Binder variants against a Castellaniella DUF3293 domain-containing protein

Target sequence: MPTEPRGAPPAPAASPLAQAYRAAHYRIDTDPPLVLRIGQAHPALRALAPHGGVFLTACNPRSRRLRPAANARRLRALRRAVAGLGHAWLPGRGLDPLGLWPDEPSLWIPGLSLDAGLRLARRFGQNALVWCGPDTVARLAWTARCGPAGTDGHGAHGHEAD

Starting minibinder: MTKYTYSDGSEVELSDEELKEAAEFLKKGGKKMEEIRKKYPDDTALSVNLADYVIGAVVWDRDNFR

Here is the predicted structure of the unmutated complex.
């Protein structure tokens, strides 16, 4: 009985939105394309982005569907913001491999730090971004408004989940 | 209206038409998930609850076309 590790409670079930973000494929439009999958290492990133990077969209803020022209304007604004920070970008696309959730035009931004990426994500009303560090593992990073319940283990949101 | 309870405990209501749509997507999603796991056998991102995934997509589409 007391042999169980303490402080490792069962992970709560993820929300449908969090499940969709975790299941998505995040395609960088290199030649050939590189598809980032959450929780996987991507050794090709060692050459393409040796300092890591961020995958981010401006489309459909707070998961609300906008018309294509509005999303195009938002993506153009994101490209300008990234260039203003001194970063290059490559086009990308968030894809639902089951074809049920809409795909979203996105950017891969090599060398952008996680903190800078989160500031952009909040500016553009995004729930999350994907970041890769030197270990090439793709991870979700959530803005304060959204995230898997109880899996962060930090902050006040765990108090209301039980 | 029929109540569906997600695995995180939250609830949504669906019409009979939405339930029919969800049932069709569940069949297609199961087949697609098997195909994707074959191509990406180490892909842990597909460890979703398929019913939650399908119902969530139907509800998201409903709520965002209004």
């Amino acid at each position: 009985m007391p042999t169980e590790p303490r402080g490792a409670p069962p992970a709560p079930a993820a929300s449908p939105l969090a499940q969709a973000y975790r299941a998505a494929h995040y395609r960088i439009d290199t030649d050939p394309p590189l598809v980032l999958r959450i929780g996987q290492a991507h050794p090709a990133l060692r050459a393409l982005a040796p300092h890591g990077g961020v995958f981010l969209t401006a489309c459909n803020p707070r998961s609300r569907r906008l018309r294509p022209a509005a999303n195009a304007r938002r993506l153009r604004a994101l490209r300008r913001a990234v260039a203003g920070l001194g970063h290059a970008w490559l086009p990308g696309r968030g894809l639902d491999p089951l074809g049920l959730w809409p795909d979203e035009p996105s950017l891969w931004i090599p060398g952008l730090s996680l903190d800078a990426g989160l500031r952009l994500a909040r500016r553009f009303g995004q729930n999350a971004l994907v970041w890769c560090g030197p270990d090439t593992v793709a991870r979700l990073a959530w803005t304060a408004r959204c995230g898997p319940a109880g899996t962060d283990g930090h902050g006040a949101h765990g108090h209301e989940a039980d | 209206m029929t109540k569906y309870t997600y695995s995180d405990g939250s609830e949504v209501e669906l019409s009979d038409e939405e339930l029919k749509e969800a049932a069709e997507f569940l069949k297609k999603g199961g087949k697609k998930m098997e195909e994707i796991r074959k191509k990406y056998p180490d892909d842990t991102a597909l460890s979703v609850n398929l019913a939650d995934y399908v119902i969530g997509a139907v509800v998201w589409d409903r709520d965002n076309f209004r």

All structures and binding effects described here are computed predictions, not measurements.

1. Q: The starting minibinder is the first working design. Its loop residue Ser47 only grazes target Arg22. Does S47L improve binding? A: No, predicted binding is far worse. The variant has no reliable placement on the target, so contacts cannot explain the loss, though a larger, nonpolar side chain may disturb this loop.

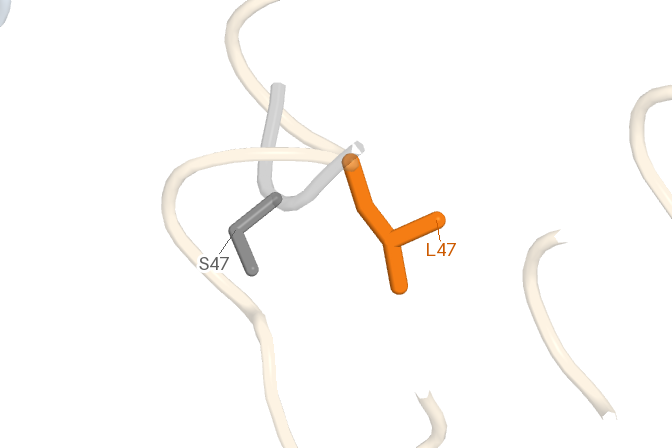
S47L overlaid on the earlier pose, with the old side chain gray, the new one orange and no target residue (blue in other close-ups) near enough to draw. Each close-up shows one of several predicted models, with close polar atoms joined by dashes; the description keeps to bonds found in a majority of the models.

2. Q: In the binder's loops, Asp8 rests on target Ala13, while Tyr40 and Asp43 both touch target His25 and Arg37, with Asp43 hydrogen-bonding to the histidine. D8I/Y40Q/D43F makes a better binder: agree or disagree? A: Disagree; it is predicted to bind far worse. Its pose is uncertain. Replacing two carboxylates with hydrophobic groups may be costly, but no edit can be singled out.

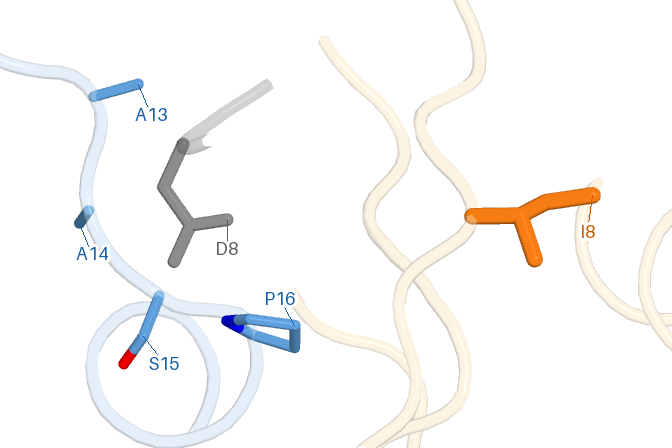
D8I overlaid on the earlier pose, beside target Ala13, Ala14, Ser15 and Pro16.

3. Q: The backbone of binder loop residue Asp42 hydrogen-bonds to target Gln40. Does D42P leave the target bound more firmly? A: No, less firmly, by prediction. No dependable pose emerges. Proline restricts the backbone and lacks an amide hydrogen, so it may upset the loop shape that aspartate supports.

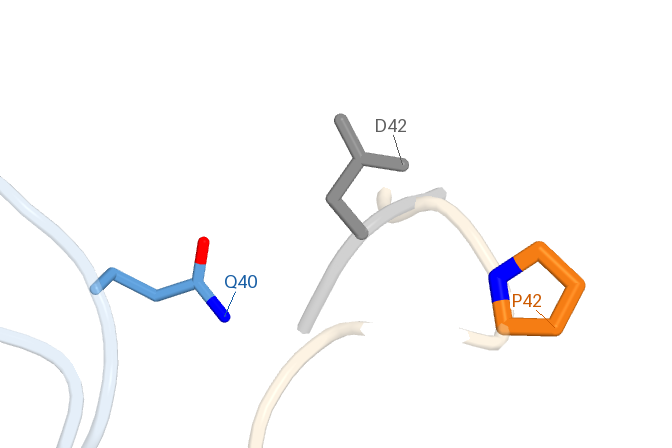
D42P overlaid on the earlier pose, beside target Gln40.

4. Q: Ile36, in the binder's first helix, lies against target Pro97, and Asp42 makes its backbone bond to target Gln40. Does I36Q/D42Y improve binding? A: No, computed binding is worse. The variant cannot be placed with confidence. Polar glutamine may suit the proline ring poorly, or the loop may miss its aspartate.

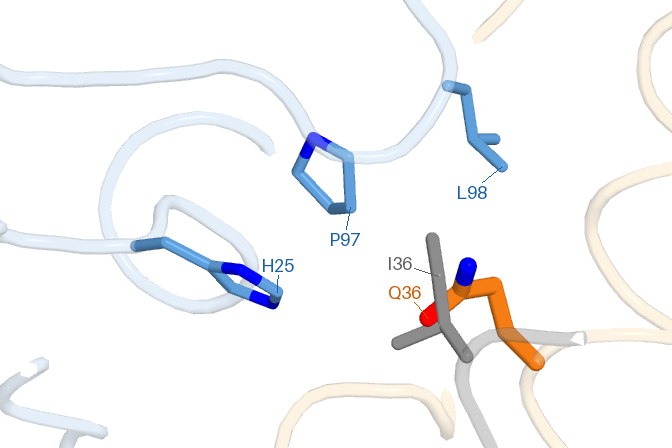
I36Q with target His25, Pro97 and Leu98.

5. Q: Tyr6, in the binder's first strand, meets target Pro16, and Phe25, in its first helix, meets target Leu100. Y6G/F25A beats the working design: agree or disagree? A: Disagree; it is expected to bind worse. The bound arrangement is unclear. Both edits remove aromatic rings, which probably costs nonpolar contact and may loosen the binder's fold.

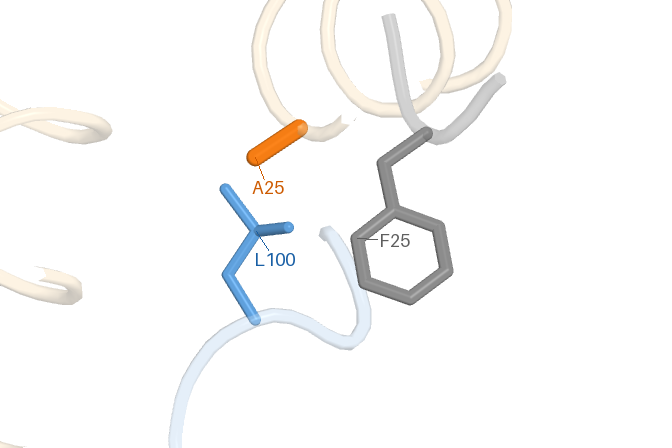
F25A with target Leu100.

6. Q: Binder loop residue Val48 touches target Gln19. In the second helix, Trp60 lies against target Ser63, Arg65, Trp101 and Pro102 and hydrogen-bonds to that serine's backbone, while Asn64 bonds to the backbone of target Arg65. Does V48Q/W60V/N64E hold the target more firmly? A: No, the modelled hold is far weaker. No trustworthy pose results. Valine can match neither tryptophan's surface nor its hydrogen bond, but any of the edits could contribute.

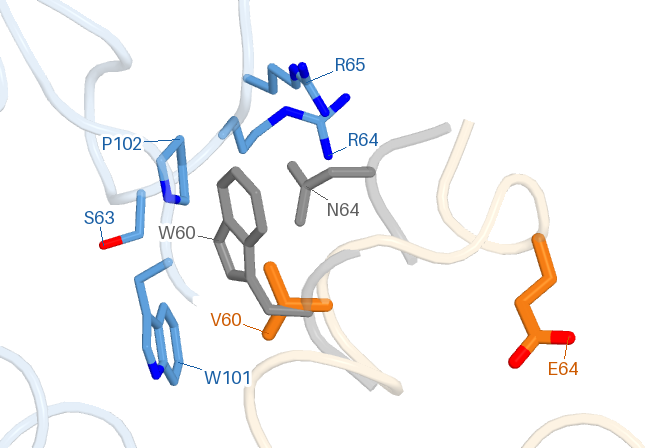
W60V/N64E overlaid on the earlier pose, beside target Ser63, Arg64, Arg65, Trp101 and Pro102.

7. Q: Binder Tyr40 and Asp43 sit against target His25 and Arg37, with a hydrogen bond from the aspartate to the histidine. Does Y40F/D43R strengthen binding? A: No, predicted binding falls sharply. The new contacts are uncertain. A positive charge beside target Arg37 is plausibly repelled, and losing the tyrosine hydroxyl may also matter.

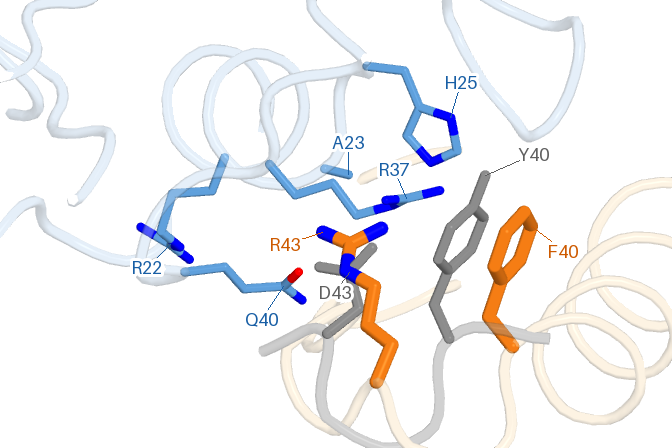
Y40F/D43R with target Arg22, Ala23, His25, Arg37 and Gln40.

8. Q: Binder Trp60 spans two target loop segments, touching Ser63 and Arg65 in one and Trp101 and Pro102 in the other. W60L alone makes a better binder: agree or disagree? A: Disagree; it is computed to bind worse. It has no convincing pose. Leucine is hydrophobic too, so the loss suggests that the broad ring, its hydrogen bond to target Ser63, or both are useful.

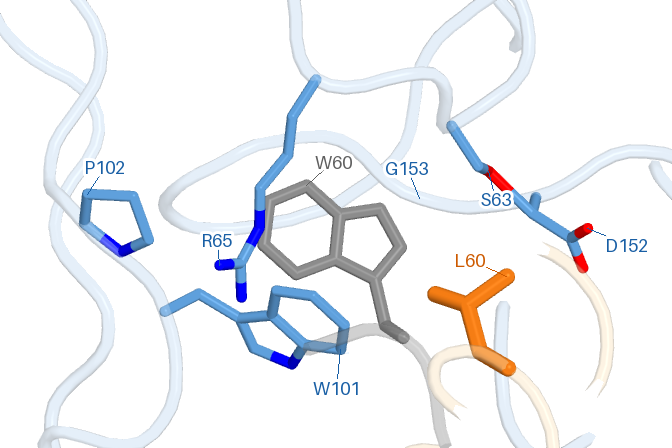
W60L with target residues including Ser63, Arg65, Trp101 and Pro102.

9. Q: Binder Asp8 rests on Ala13 in a target loop. Does D8V leave the target bound more firmly? A: No, far less firmly, according to the prediction. Its placement is unreliable. Both variants with a branched hydrophobic residue here fare badly, suggesting that the binder loop prefers aspartate's polarity or its ease in forming turns. The starting sequence remains the working design.

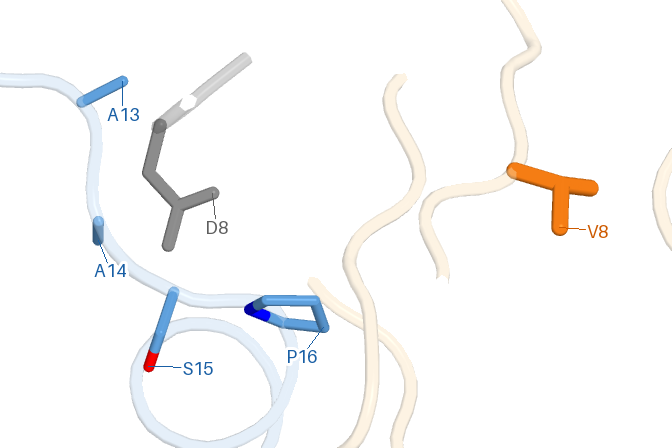
D8V overlaid on the earlier pose, beside target Ala13, Ala14, Ser15 and Pro16.

10. Q: In the binder's second helix, Tyr53 touches target Gln19, Ala20, Ala23, Asp96, Leu98, Leu100 and Trp101, hydrogen-bonding to the aspartate. Binder Ala57 meets target Leu100 and Trp101. Does Y53L/A57S improve binding? A: Yes, predicted binding goes up, and this becomes the working design. Leu53 keeps only target Gln19 and Ala20, and Ser57 only target Trp101. Despite touching less, leucine may fit against the target helix more comfortably than bulky tyrosine, although the two edits are not separated.

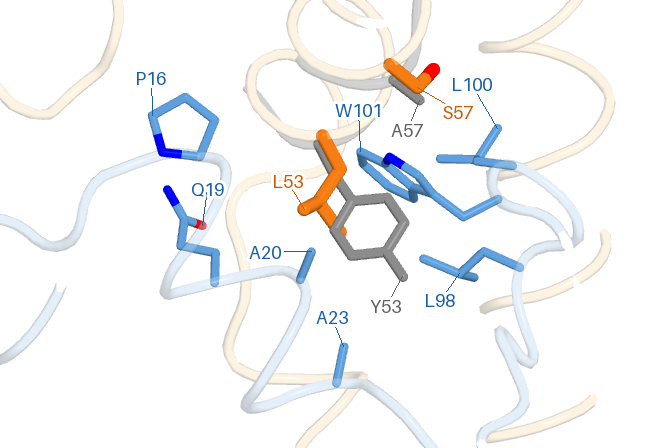
Y53L/A57S with target Pro16, Gln19, Ala20, Ala23, Leu98, Leu100 and Trp101.

11. Q: Gly29, in the binder's first helix, hardly reaches target Leu98. G29A beats the working design: agree or disagree? A: Agree, it is predicted to bind better, and the edit is carried forward. Ala29 settles against target Leu100, binder Lys32 gains target Gly99, and binder Val48 loses target Gln19. The added methyl probably fills a small hydrophobic gap, and alanine also favors a helix more than glycine does.

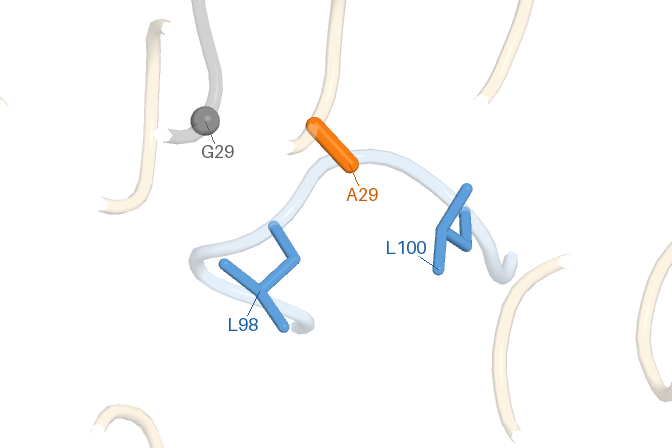
G29A with target Leu98 and Leu100.

12. Q: One helical turn away, binder Phe25 leans on target Leu100. Does F25L hold the target more firmly? A: No, about as firmly in the prediction, so Phe25 stays. Leu25 keeps the contact, suggesting that either hydrophobic side chain serves. Binder Leu46 and Asn64 gain packing against target Ala23 and Arg65, respectively, while binder Lys32 leaves target Gly99 and Asp43 loses its hydrogen bond to target His25.

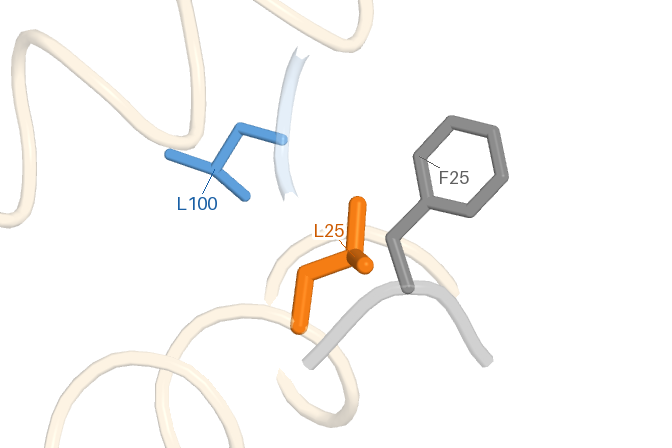
F25L with target Leu100.

13. Q: In the binder's second helix, Ser57 touches target Trp101, and Phe65 currently has no consistent target partner. Does S57A/F65N improve binding? A: No, computed binding is far worse. Ala57 only brushes target Leu100, and Asn65 finds no steady partner. Binder Asp8, Lys32 and Asp43 lose their respective interactions with target Ser15, Gly99 and His25. These scattered losses may reflect poorer seating overall, but they do not show which edit is responsible.

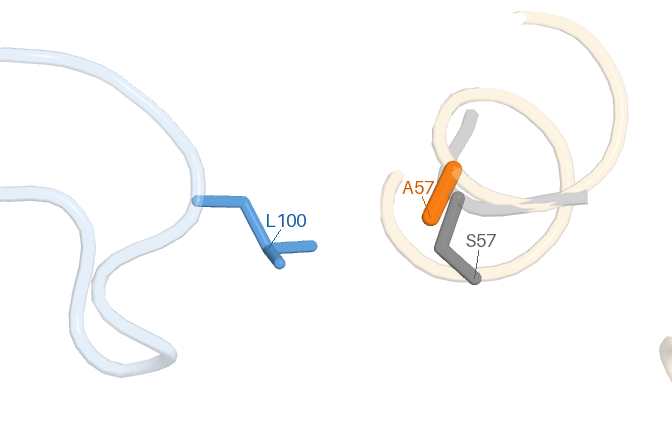
S57A beside target Leu100, with the old binder overlaid on the new pose.

14. Q: Binder Met33, in the first helix, touches target Leu98, Ser47 has no lasting target contact, and Ser57 meets target Trp101. M33L/S47N/S57A makes a better binder: agree or disagree? A: Agree, it is expected to bind better and becomes the working design. Leu33 keeps target Leu98, Asn47 skims target Pro10 and Arg22, and Ala57 meets target Leu100 and Trp101. Binder Lys32 loses target Gly99, and the hydrogen bonds from Asp42 and Asp43 to target Gln40 and His25 disappear. Snugger nonpolar packing may outweigh those losses, but the credit belongs to the combination.

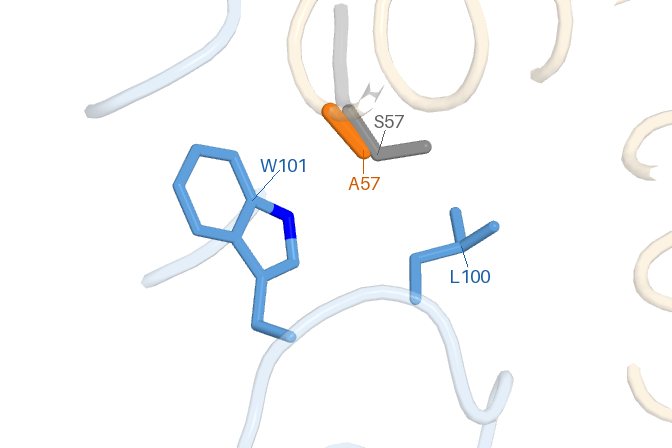
S57A with target Leu100 and Trp101.

15. Q: Binder Ala29 sits against target Leu100, and Asn64 touches target Arg65 and hydrogen-bonds to its backbone. Does A29W/N64E leave the target bound more firmly? A: No, the predicted hold is far weaker. Trp29 covers target Leu98, Gly99 and Leu100 and bonds to the backbone of the first, while binder Ile36 and Phe65 gain target Leu98 and Leu66, respectively. However, Glu64 scarcely reaches target Arg65, and binder Phe25 loses target Leu100. Crowding by tryptophan, the lost asparagine bond, or both may outweigh the gains.

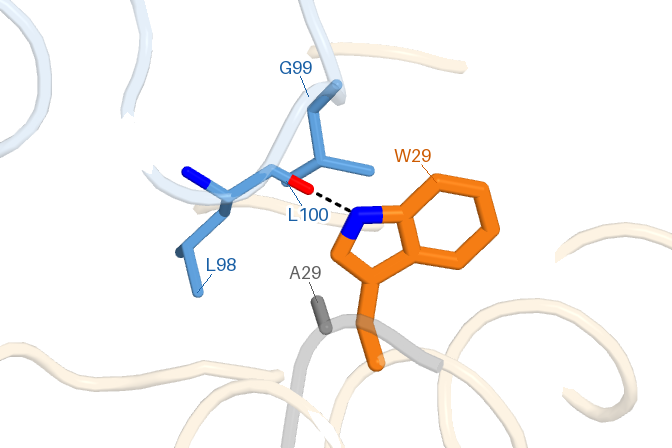
A29W with target Leu98, Gly99 and Leu100.

16. Q: Near the binder's end, Phe65 now rests on target Arg65. Does F65N strengthen binding? A: No, modelled binding stays about the same, and Phe65 is kept. Asn65 hydrogen-bonds to the same arginine, apparently trading packing for a polar interaction of similar value.

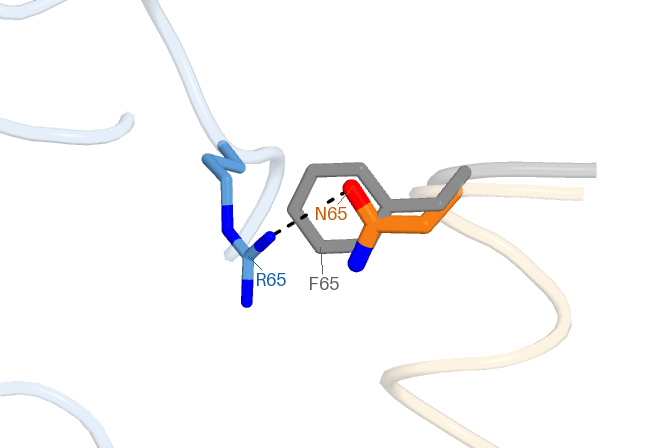
F65N with target Arg65.

17. Q: The methyl of binder Ala29 touches target Leu100. A29V beats the working design: agree or disagree? A: Disagree; it is predicted to bind far worse. Val29 reaches target Leu98 and Leu100, but the binder shifts, with Phe25 losing target Leu100 and Tyr40 losing target Arg37. Branched valine probably acts as a wedge in a space suited to alanine.

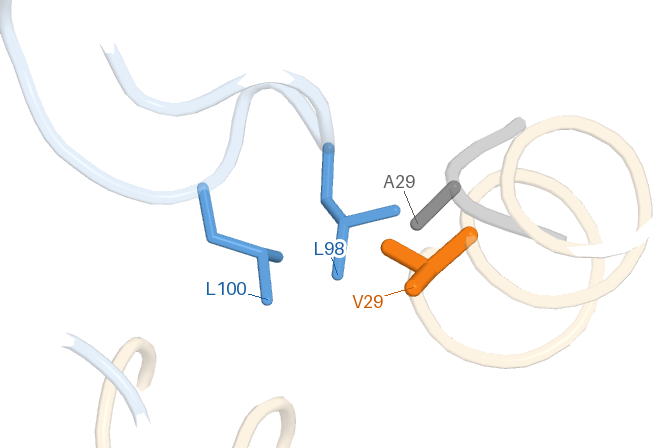
A29V with target Leu98 and Leu100.

18. Q: Binder Ala29 touches target Leu100, Asp43 now forms a salt bridge with target Arg37, and Phe65 lies against target Arg65. Does A29G/D43P/F65D hold the target more firmly? A: No, far less firmly, as computed. Gly29 only grazes target Leu98, Pro43 has no stable target contact, and Asp65 forms a salt bridge with target Arg65. The new charge pair seemingly cannot repay the loss of the old one and of alanine's packing.

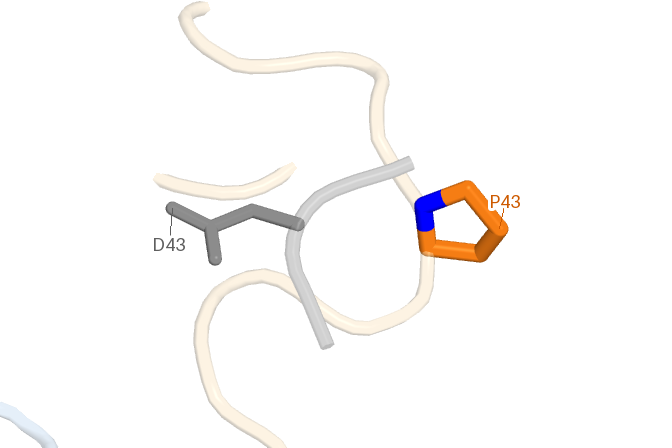
D43P, with the old binder overlaid on the new pose and no target residue near enough to draw.

19. Q: In the loop between the binder's helices, Tyr40 touches target Arg37, Asn47 skims target Pro10 and Arg22, and the Asn49 backbone hydrogen-bonds to target Gln19. Does Y40F/N47S/N49S improve binding? A: No, predicted binding is far worse, and the working design stands. With no reliable pose, contacts offer no explanation. The lost hydroxyl or either amide may help to shape the loop.

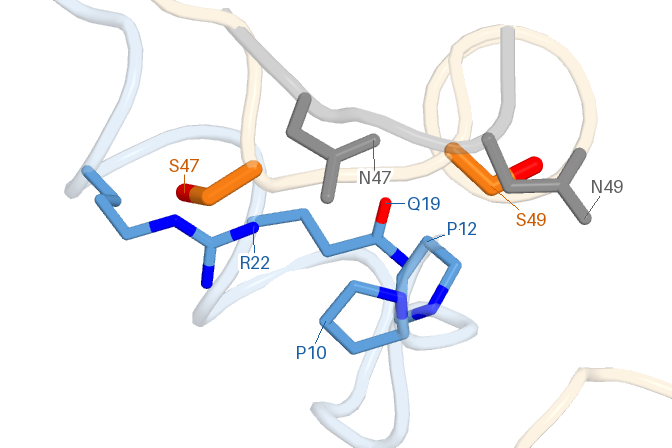
N47S/N49S overlaid on the earlier pose, beside target Pro10, Pro12, Gln19 and Arg22.

The best design overall is variant 14, which has a confidently modelled interface and is predicted to bind far better than the start. It carries G29A/M33L/S47N/Y53L, with position 57 back at alanine.

Final sequence: MTKYTYSDGSEVELSDEELKEAAEFLKKAGKKLEEIRKKYPDDTALNVNLADLVIGAVVWDRDNFR

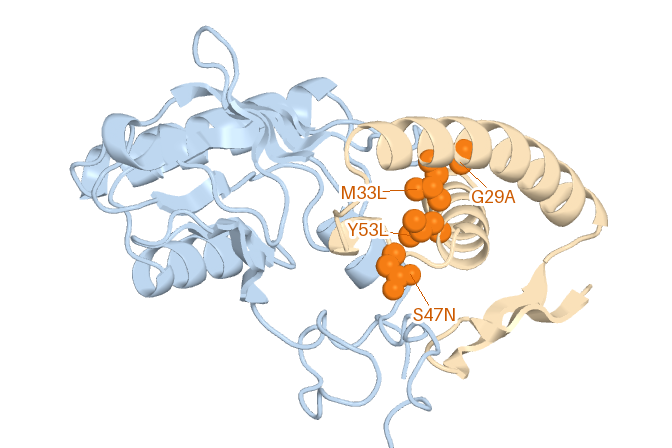
The final complex, with the target pale blue, the binder pale orange and side chains that differ from the start as orange spheres.

The predictions favor a closely fitted nonpolar surface against the target loop from Pro97 to Pro102, supplied by binder Phe25, Ala29, Leu33, Ile36, Val54, Ala57 and Trp60, with Lys32 alongside. Size matters at binder position 29, where alanine beats both glycine and valine. Position 60 favors tryptophan, which also bonds to the backbone of target Ser63. Position 25 accepts leucine, and position 65 accepts asparagine as a lone edit.

At the target helix, the favored design sets Leu53 against target Gln19 and Ala20, with binder Asp52 and the Asn49 backbone hydrogen-bonding to that glutamine. It also keeps Tyr6 on target Pro16, Tyr40 and negatively charged Asp43 at target Arg37, and Asn64 at target Arg65, although none of these is tested alone. The predictions disfavor hydrophobic replacements at binder loop positions 8 and 47, proline at 42, bulk at 29 and a smaller side chain at 60, and every variant that replaces Asp43 fares far worse. Added contacts appear to help only when the rest of the interface stays seated.